Side-chain swaps in a minibinder against a Mobiluncus ImmA/IrrE family metallo-endopeptidase

Target sequence, possibly one domain of the enzyme: MVFLKGSDSRERLTFTLAHELGHIILNHSCSNESYVREEQEANFFASYLLMPDIIARILFSPVSPQDVMGFCGVTASCAWEMCRRINRVYKGKYEIKDYEFRIIEAFFIQENLKAKNRLDLREIS

Starting minibinder, 67 residues: MKKLISGFPKSQQKSLIEFRKRVKKKRKDASDKDIDYIMEVLVELLKTLSYSEANVVLAFLLELFKN

In silico complex, binder last:
């Protein structure tokens, strides 16, 4: 079996597109006056969009870089930074926000459908 | 718009159509061209993702633009 490495170009394309979407959604002007702030905001948007912190926290507690790489298909350096943020943010007391509940619901609906399909296959056989 | 999303599963097409409606409602000053560009970038992003990843991204975006 040939192990296919994650393509740096595909992972970079994914992040680049999420970053561009962040600029558009956040209504960035792309002017030189706000460049640093807007780039930082677009980077945070892209990172959160591709792996919402609450999903990572639920699936991998504590979150490790290897878990993030396996689930998200991101680079090791990206996974490392995501893990450091998630473990720091969700350290201690944290109240889940309304939008995080909705993201969790969307994710678990997908997983419930998968579990149901596996159960149905077991019953048939 | 319909040609842009035709390659996606029906459930994801419905989410993309709903997202466009929510963006248009929230960005009343945005032209149809501006909204179309948003959808083009989103579609290209979703093409790089798995089915499950795309569903999570769509769920997040729909919540960001809830009515």
């Amino acid at each position: 079996m040939v192990f296919l490495k994650g393509s740096d170009s595909r992972e970079r394309l994914t992040f680049t597109l999420a970053h561009e979407l962040g600029h558009i959604i956040l209504n960035h002007s792309c002017s030189n006056e706000s460049y640093v702030r807007e780039e930082q905001e677009a980077n945070f948007f892209a990172s959160y969009l591709l792996m919402p912190d609450i999903i990572a926290r639920i699936l991998f507690s504590p979150v490790s870089p290897q878990d993030v790489m396996g689930f998200c298909g991101v680079t090791a350096s990206c996974a490392w930074e995501m893990c450091r943020r998630i473990n720091r943010v969700y350290k201690g007391k944290y109240e889940i926000k309304d939008y995080e509940f909705r993201i969790i619901e969307a994710f678990f609906i997908q997983e419930n459908l998968k579990a149901k399909n596996r159960l149905d296959l077991r019953e048939i056989s | 718009m319909k040609k842009l999303i035709s390659g996606f599963p029906k459930s994801q097409q419905k989410s993309l159509i709903e997202f466009r409606k929510r963006v248009k409602k929230k960005r009343k000053d945005a032209s149809d061209k501006d909204i179309d560009y948003i959808m083009e970038v989103l579609v290209e992003l979703l093409k790089t993702l798995s089915y499950s990843e795309a569903n999570v991204v769509l769920a997040f975006l729909l919540e960001l633009f809830k009515n």

The site was largely helical and hydrophobic. Binder helix 3 lay along target residues R10 to I24, while binder helix 4 covered target Y48, L49, P52, R102 and F107. Nothing was measured in a laboratory: structures were predicted, and each effect was judged from a computed rating of the interface. Each mutant was made from, and compared with, the current lead, initially the starting design.

Mutant 1. R27V, in a binder loop, scored below the current lead. Arginine had hydrogen-bonded to the backbone of target I24, which a valine side chain cannot do. Valine found no lasting partner, and binder V41 also lost contact with that isoleucine.

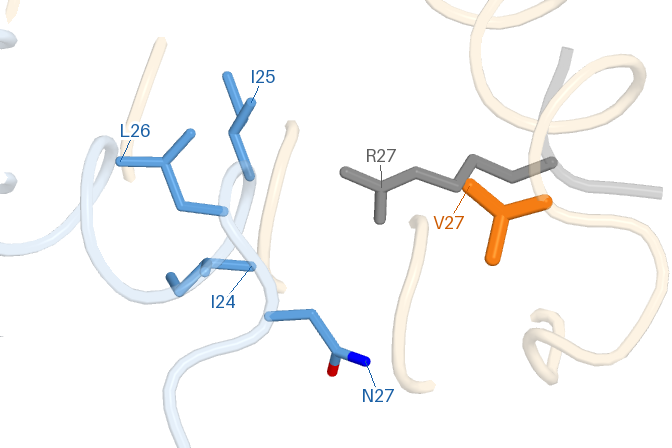
R27V beside target I24 and N27, with the old side chain gray, the new one orange and target residues blue. Each close-up shows one of several predicted models, with close polar atoms joined by dashes; the text follows the consensus of the predictions, so the two can differ.

Mutant 2. E44Y, L45M and T48L, in helix 3, greatly underperformed in silico. The original residues had covered target L13, T14, L17 and A18, with binder T48 hydrogen-bonding to target T14. Leucine lacks threonine's hydroxyl, but the mutant could not be placed reliably and no single swap could be blamed.

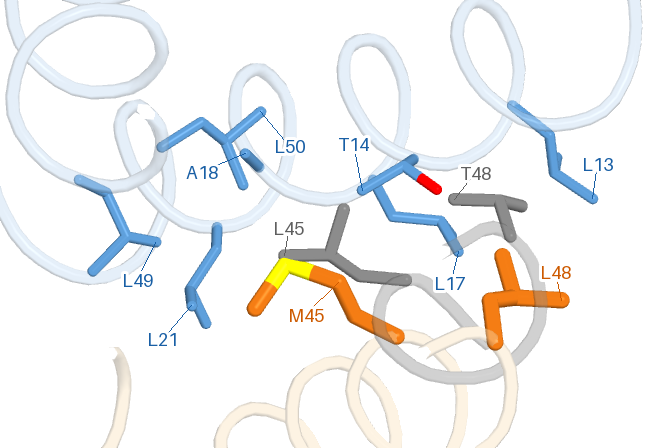
L45M and T48L near target L13, T14, L17 and A18.

Mutant 3. S52D, in helix 4, had a negative predicted effect. Serine had made no stable contact, and aspartate only grazed target Q110. Binder T48 and V56 lost their packing against target T14 and P52, respectively, which may have outweighed a new contact between binder R27 and target N27.

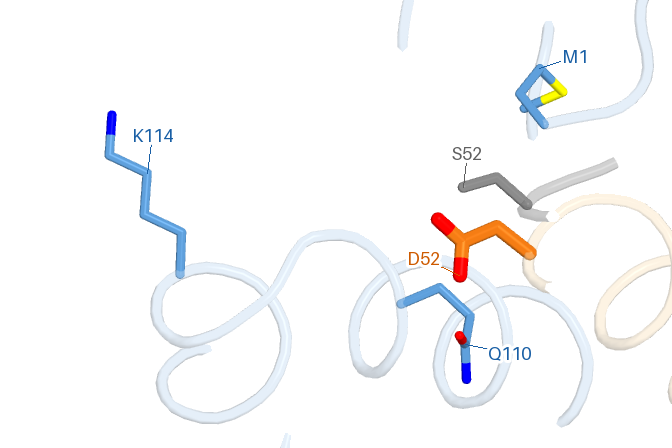
S52D near target Q110 and K114.

Mutant 4. V57Y, in helix 4, was far inferior by the score. Valine had rested against target L49, whereas the mutant had no dependable binding mode. The much larger ring probably did not fit this hydrophobic spot.

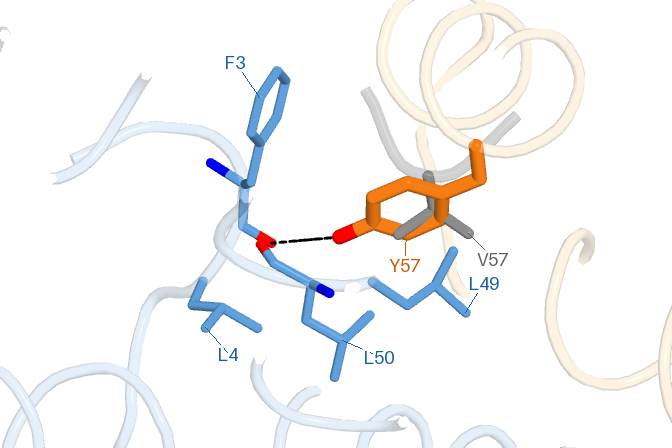
V57Y near target L49 and L50.

Mutant 5. L61R, E63Q and L64I, in helix 4, were expected to give a weaker binder. L61 had packed against target L49, E63 had formed a salt bridge with target R102, and L64 had been peripheral. The mutant docked differently, with its new side chains hardly engaged. Charging a hydrophobic contact and removing an ion pair could both have contributed.

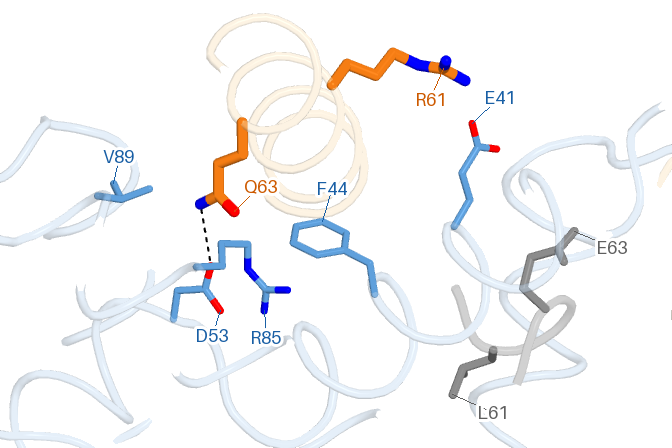
E63Q and L61R near target E41, F44 and D53, with the two binders overlaid.

Mutant 6. L45S, in helix 3, scored far below the current lead. Leucine had nestled among target T14, L17 and A18, and no convincing complex emerged without it. Small, polar serine presumably left this mostly nonpolar patch unfilled.

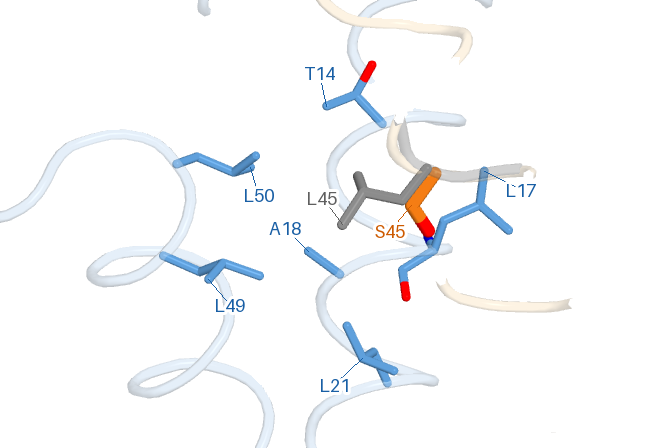
L45S overlaid on the earlier complex near target T14, L17 and A18.

Mutant 7. S15A, in helix 2, left the score essentially unchanged. Neither side chain consistently touched the target, so the hydroxyl appeared dispensable. The starting design remained the current lead.

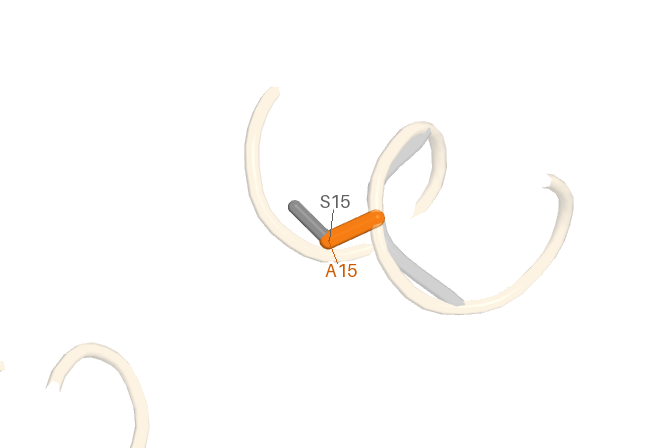
S15A, with no target residue close enough to draw.

Mutant 8. Y37R and T48Q in helix 3, with L49K in the following loop, greatly outperformed the current lead in silico and were carried forward. Binder L49 had only brushed the target, whereas lysine hydrogen-bonded to the backbone of target C72. Q48 hydrogen-bonded to target R10 but lost threonine's contacts with target L13 and T14, and R37 gave up tyrosine's hydrogen bond to target E20. Binder R27, V41 and E53 gained packing against target N27, L17 and F71, respectively. Long polar side chains may suit the edge of this site, although no swap was tested alone.

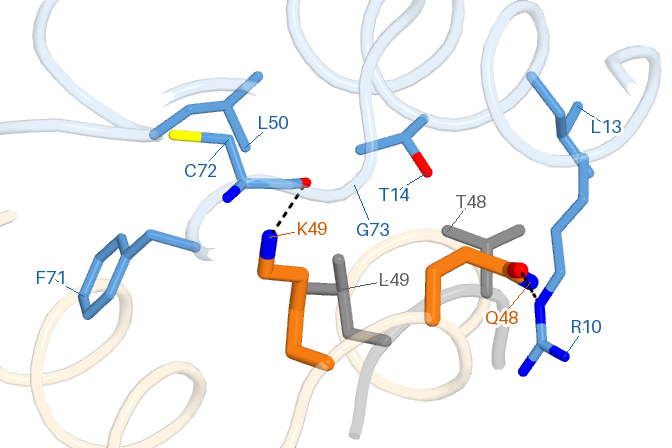
T48Q and L49K near target R10, T14 and C72.

Mutant 9. The loop swap R27T had a strongly negative predicted effect. Arginine had hydrogen-bonded to both N27 and the I24 backbone of the target, and the mutant's placement was uncertain. Threonine, like valine, was probably too short to make these links.

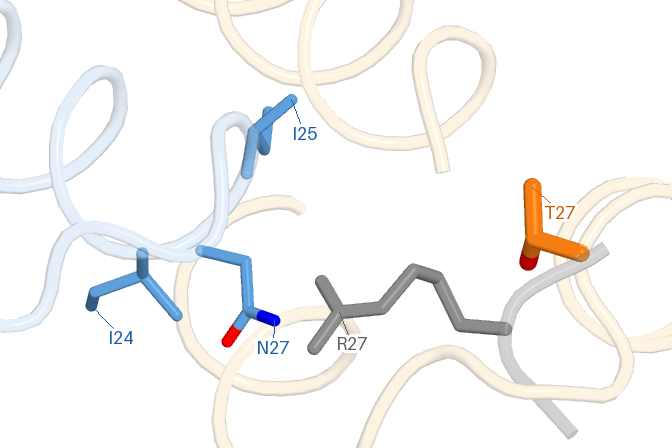
R27T overlaid on the earlier complex near target I24 and N27.

Mutant 10. E53Q, in helix 4, was superior by the score and joined the current lead. Glutamine kept the packing against target F71 and added a hydrogen bond to its backbone. An amide can donate to a carbonyl where a carboxylate cannot, which plausibly explained the gain, even though binder K66 now lay near the similarly charged target R102.

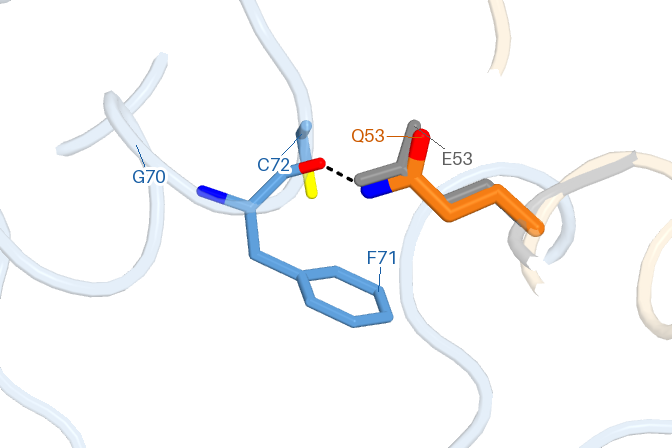
E53Q near target G70, F71 and C72.

Mutant 11. I38M, in helix 3, scored above the current lead and was retained. Isoleucine had contacted target I24, while methionine reached both I24 and I25. Its longer, unbranched chain seemed to cover this hydrophobic pair more fully.

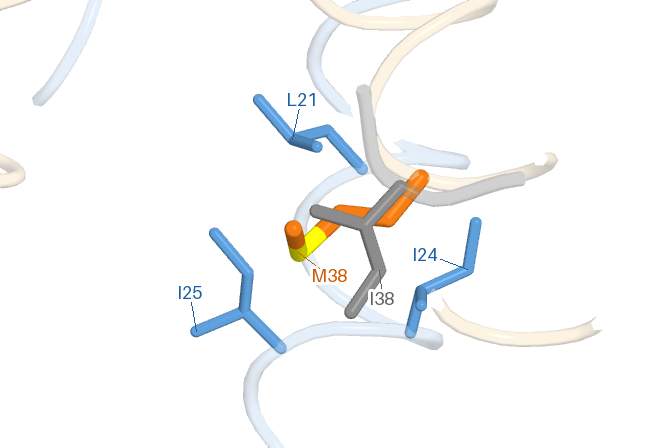
I38M near target L21, I24 and I25.

Mutant 12. F19L, M38Y and N55L, in helices 2, 3 and 4, were far inferior by the score, with no reliable docking. F19 had scarcely met the target, but M38 had covered target I24 and I25, and N55 had hydrogen-bonded to the backbone of target A106. Tyrosine's bulk or the missing amide might have been responsible, but the effects were not separated.

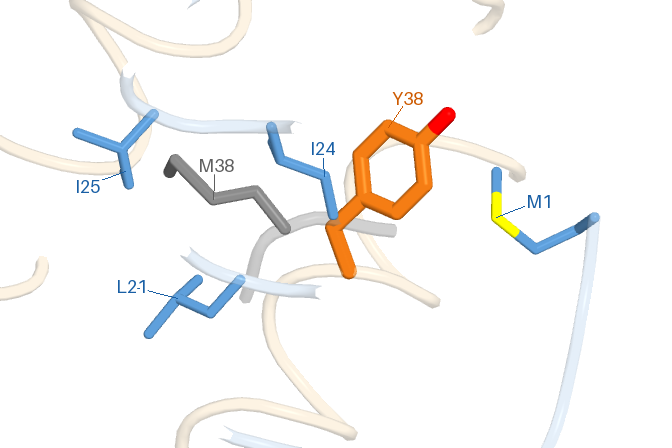
M38Y near target L21, I24 and I25.

Mutant 13. E44Q and L45Q in helix 3, with F65L in the terminal loop, were expected to give a much weaker binder. The helix 3 pair had shared target L17, and F65 had leaned on target I25. No trustworthy complex was predicted. A polar residue at binder position 45 echoed L45S, making it a plausible but unproven cause.

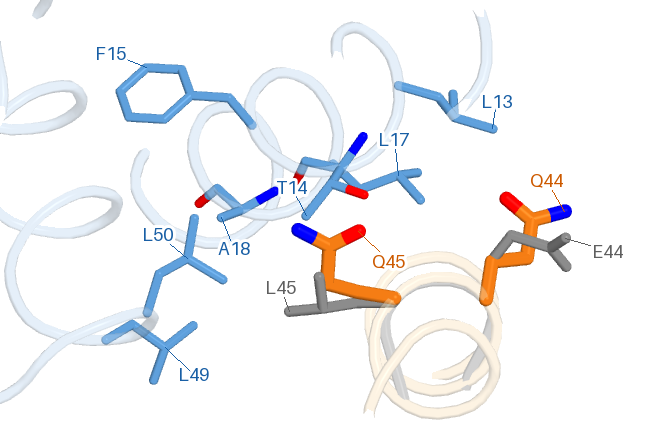
L45Q and E44Q overlaid on the earlier complex near target T14, L17 and A18.

Mutant 14. D29M, M38L and E63G greatly underperformed in silico and left the binding mode unresolved. Binder loop residue D29 had lacked a regular partner, whereas M38 had met target I24 and I25, and E63 had lain against target Y99 and R102. Glycine may have loosened helix 4, or leucine may have lacked methionine's reach, but neither was isolated.

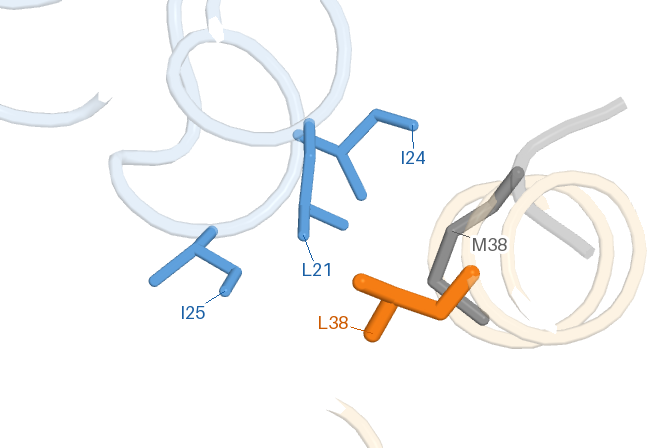
M38L near target L21, I24 and I25.

Mutant 15. D29K scored far below the current lead. This loop aspartate had made no persistent target contact and the mutant could not be positioned with confidence, so contacts did not explain the cost of reversing its charge.

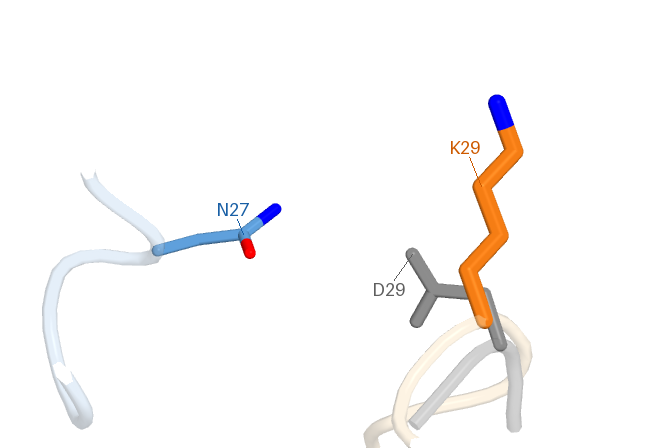
D29K overlaid on the earlier complex near target N27.

Mutant 16. The loop swap K49R scored about level with the current lead and was not adopted. Arginine preserved the hydrogen bond to the target C72 backbone and added packing against target L50, suggesting that either long donor could serve. Elsewhere, binder L45 lost contact with target T14, and binder R37 lost a salt bridge that it had by then formed with target E20.

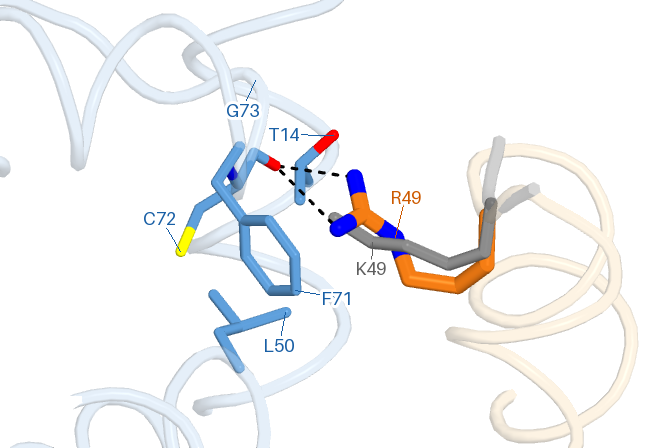
K49R near target L50 and C72.

Mutant 17. N55W, in helix 4, had a large negative predicted effect. Asparagine had packed against target A106 and bonded to its backbone, while tryptophan held no stable contact. The binder shifted, gaining backbone hydrogen bonds to target Q110 but losing helix 3 contacts with target L17 and E20. The bulky ring was probably a poor match for this close polar contact.

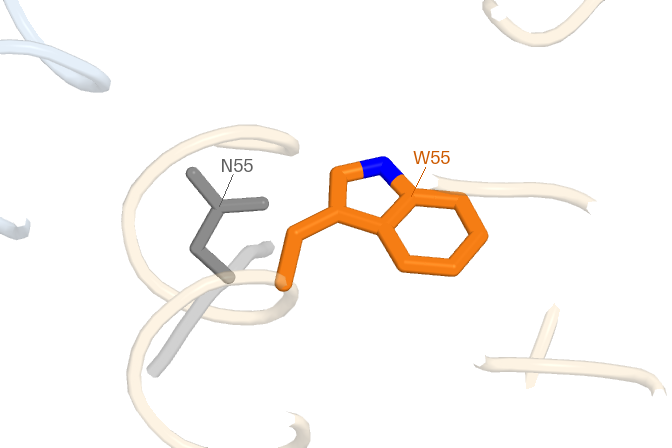
N55W with the two binders overlaid and no target residue close enough to draw.

The best design overall was mutant 11, which carried Y37R, I38M, T48Q, L49K and E53Q. It scored far above the starting design, and its interface was predicted with confidence.

Final sequence: MKKLISGFPKSQQKSLIEFRKRVKKKRKDASDKDIDRMMEVLVELLKQKSYSQANVVLAFLLELFKN

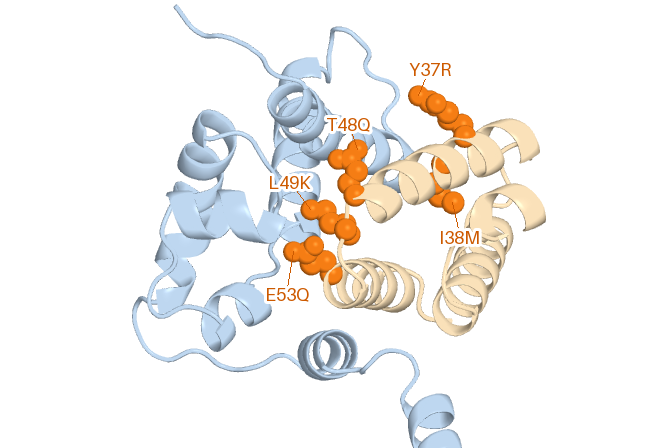
The final complex, with the target pale blue, the binder pale orange and the swapped side chains as orange spheres.

The predictions favored a hydrophobic core spread over two binder helices. On helix 3, M38, V41, L42 and L45 covered the target face from T14 to I25, with methionine preferred over isoleucine at 38 and leucine over serine at 45. On helix 4, V56, V57, F60 and L61 covered the patch around target L49, P52 and I103.

Around that core, the predictions favored hydrogen-bond donors that reached the target backbone: arginine at binder position 27, lysine or arginine at 49, glutamine at 53 and asparagine at 55. In the final model, binder R37 and Q48 paired with target E20 and T14, although their separate value was unknown. The changes to avoid, by these predictions, were short side chains at binder position 27, a small polar residue at 45, large aromatic rings at 55 or 57, aspartate at 52 and lysine at 29.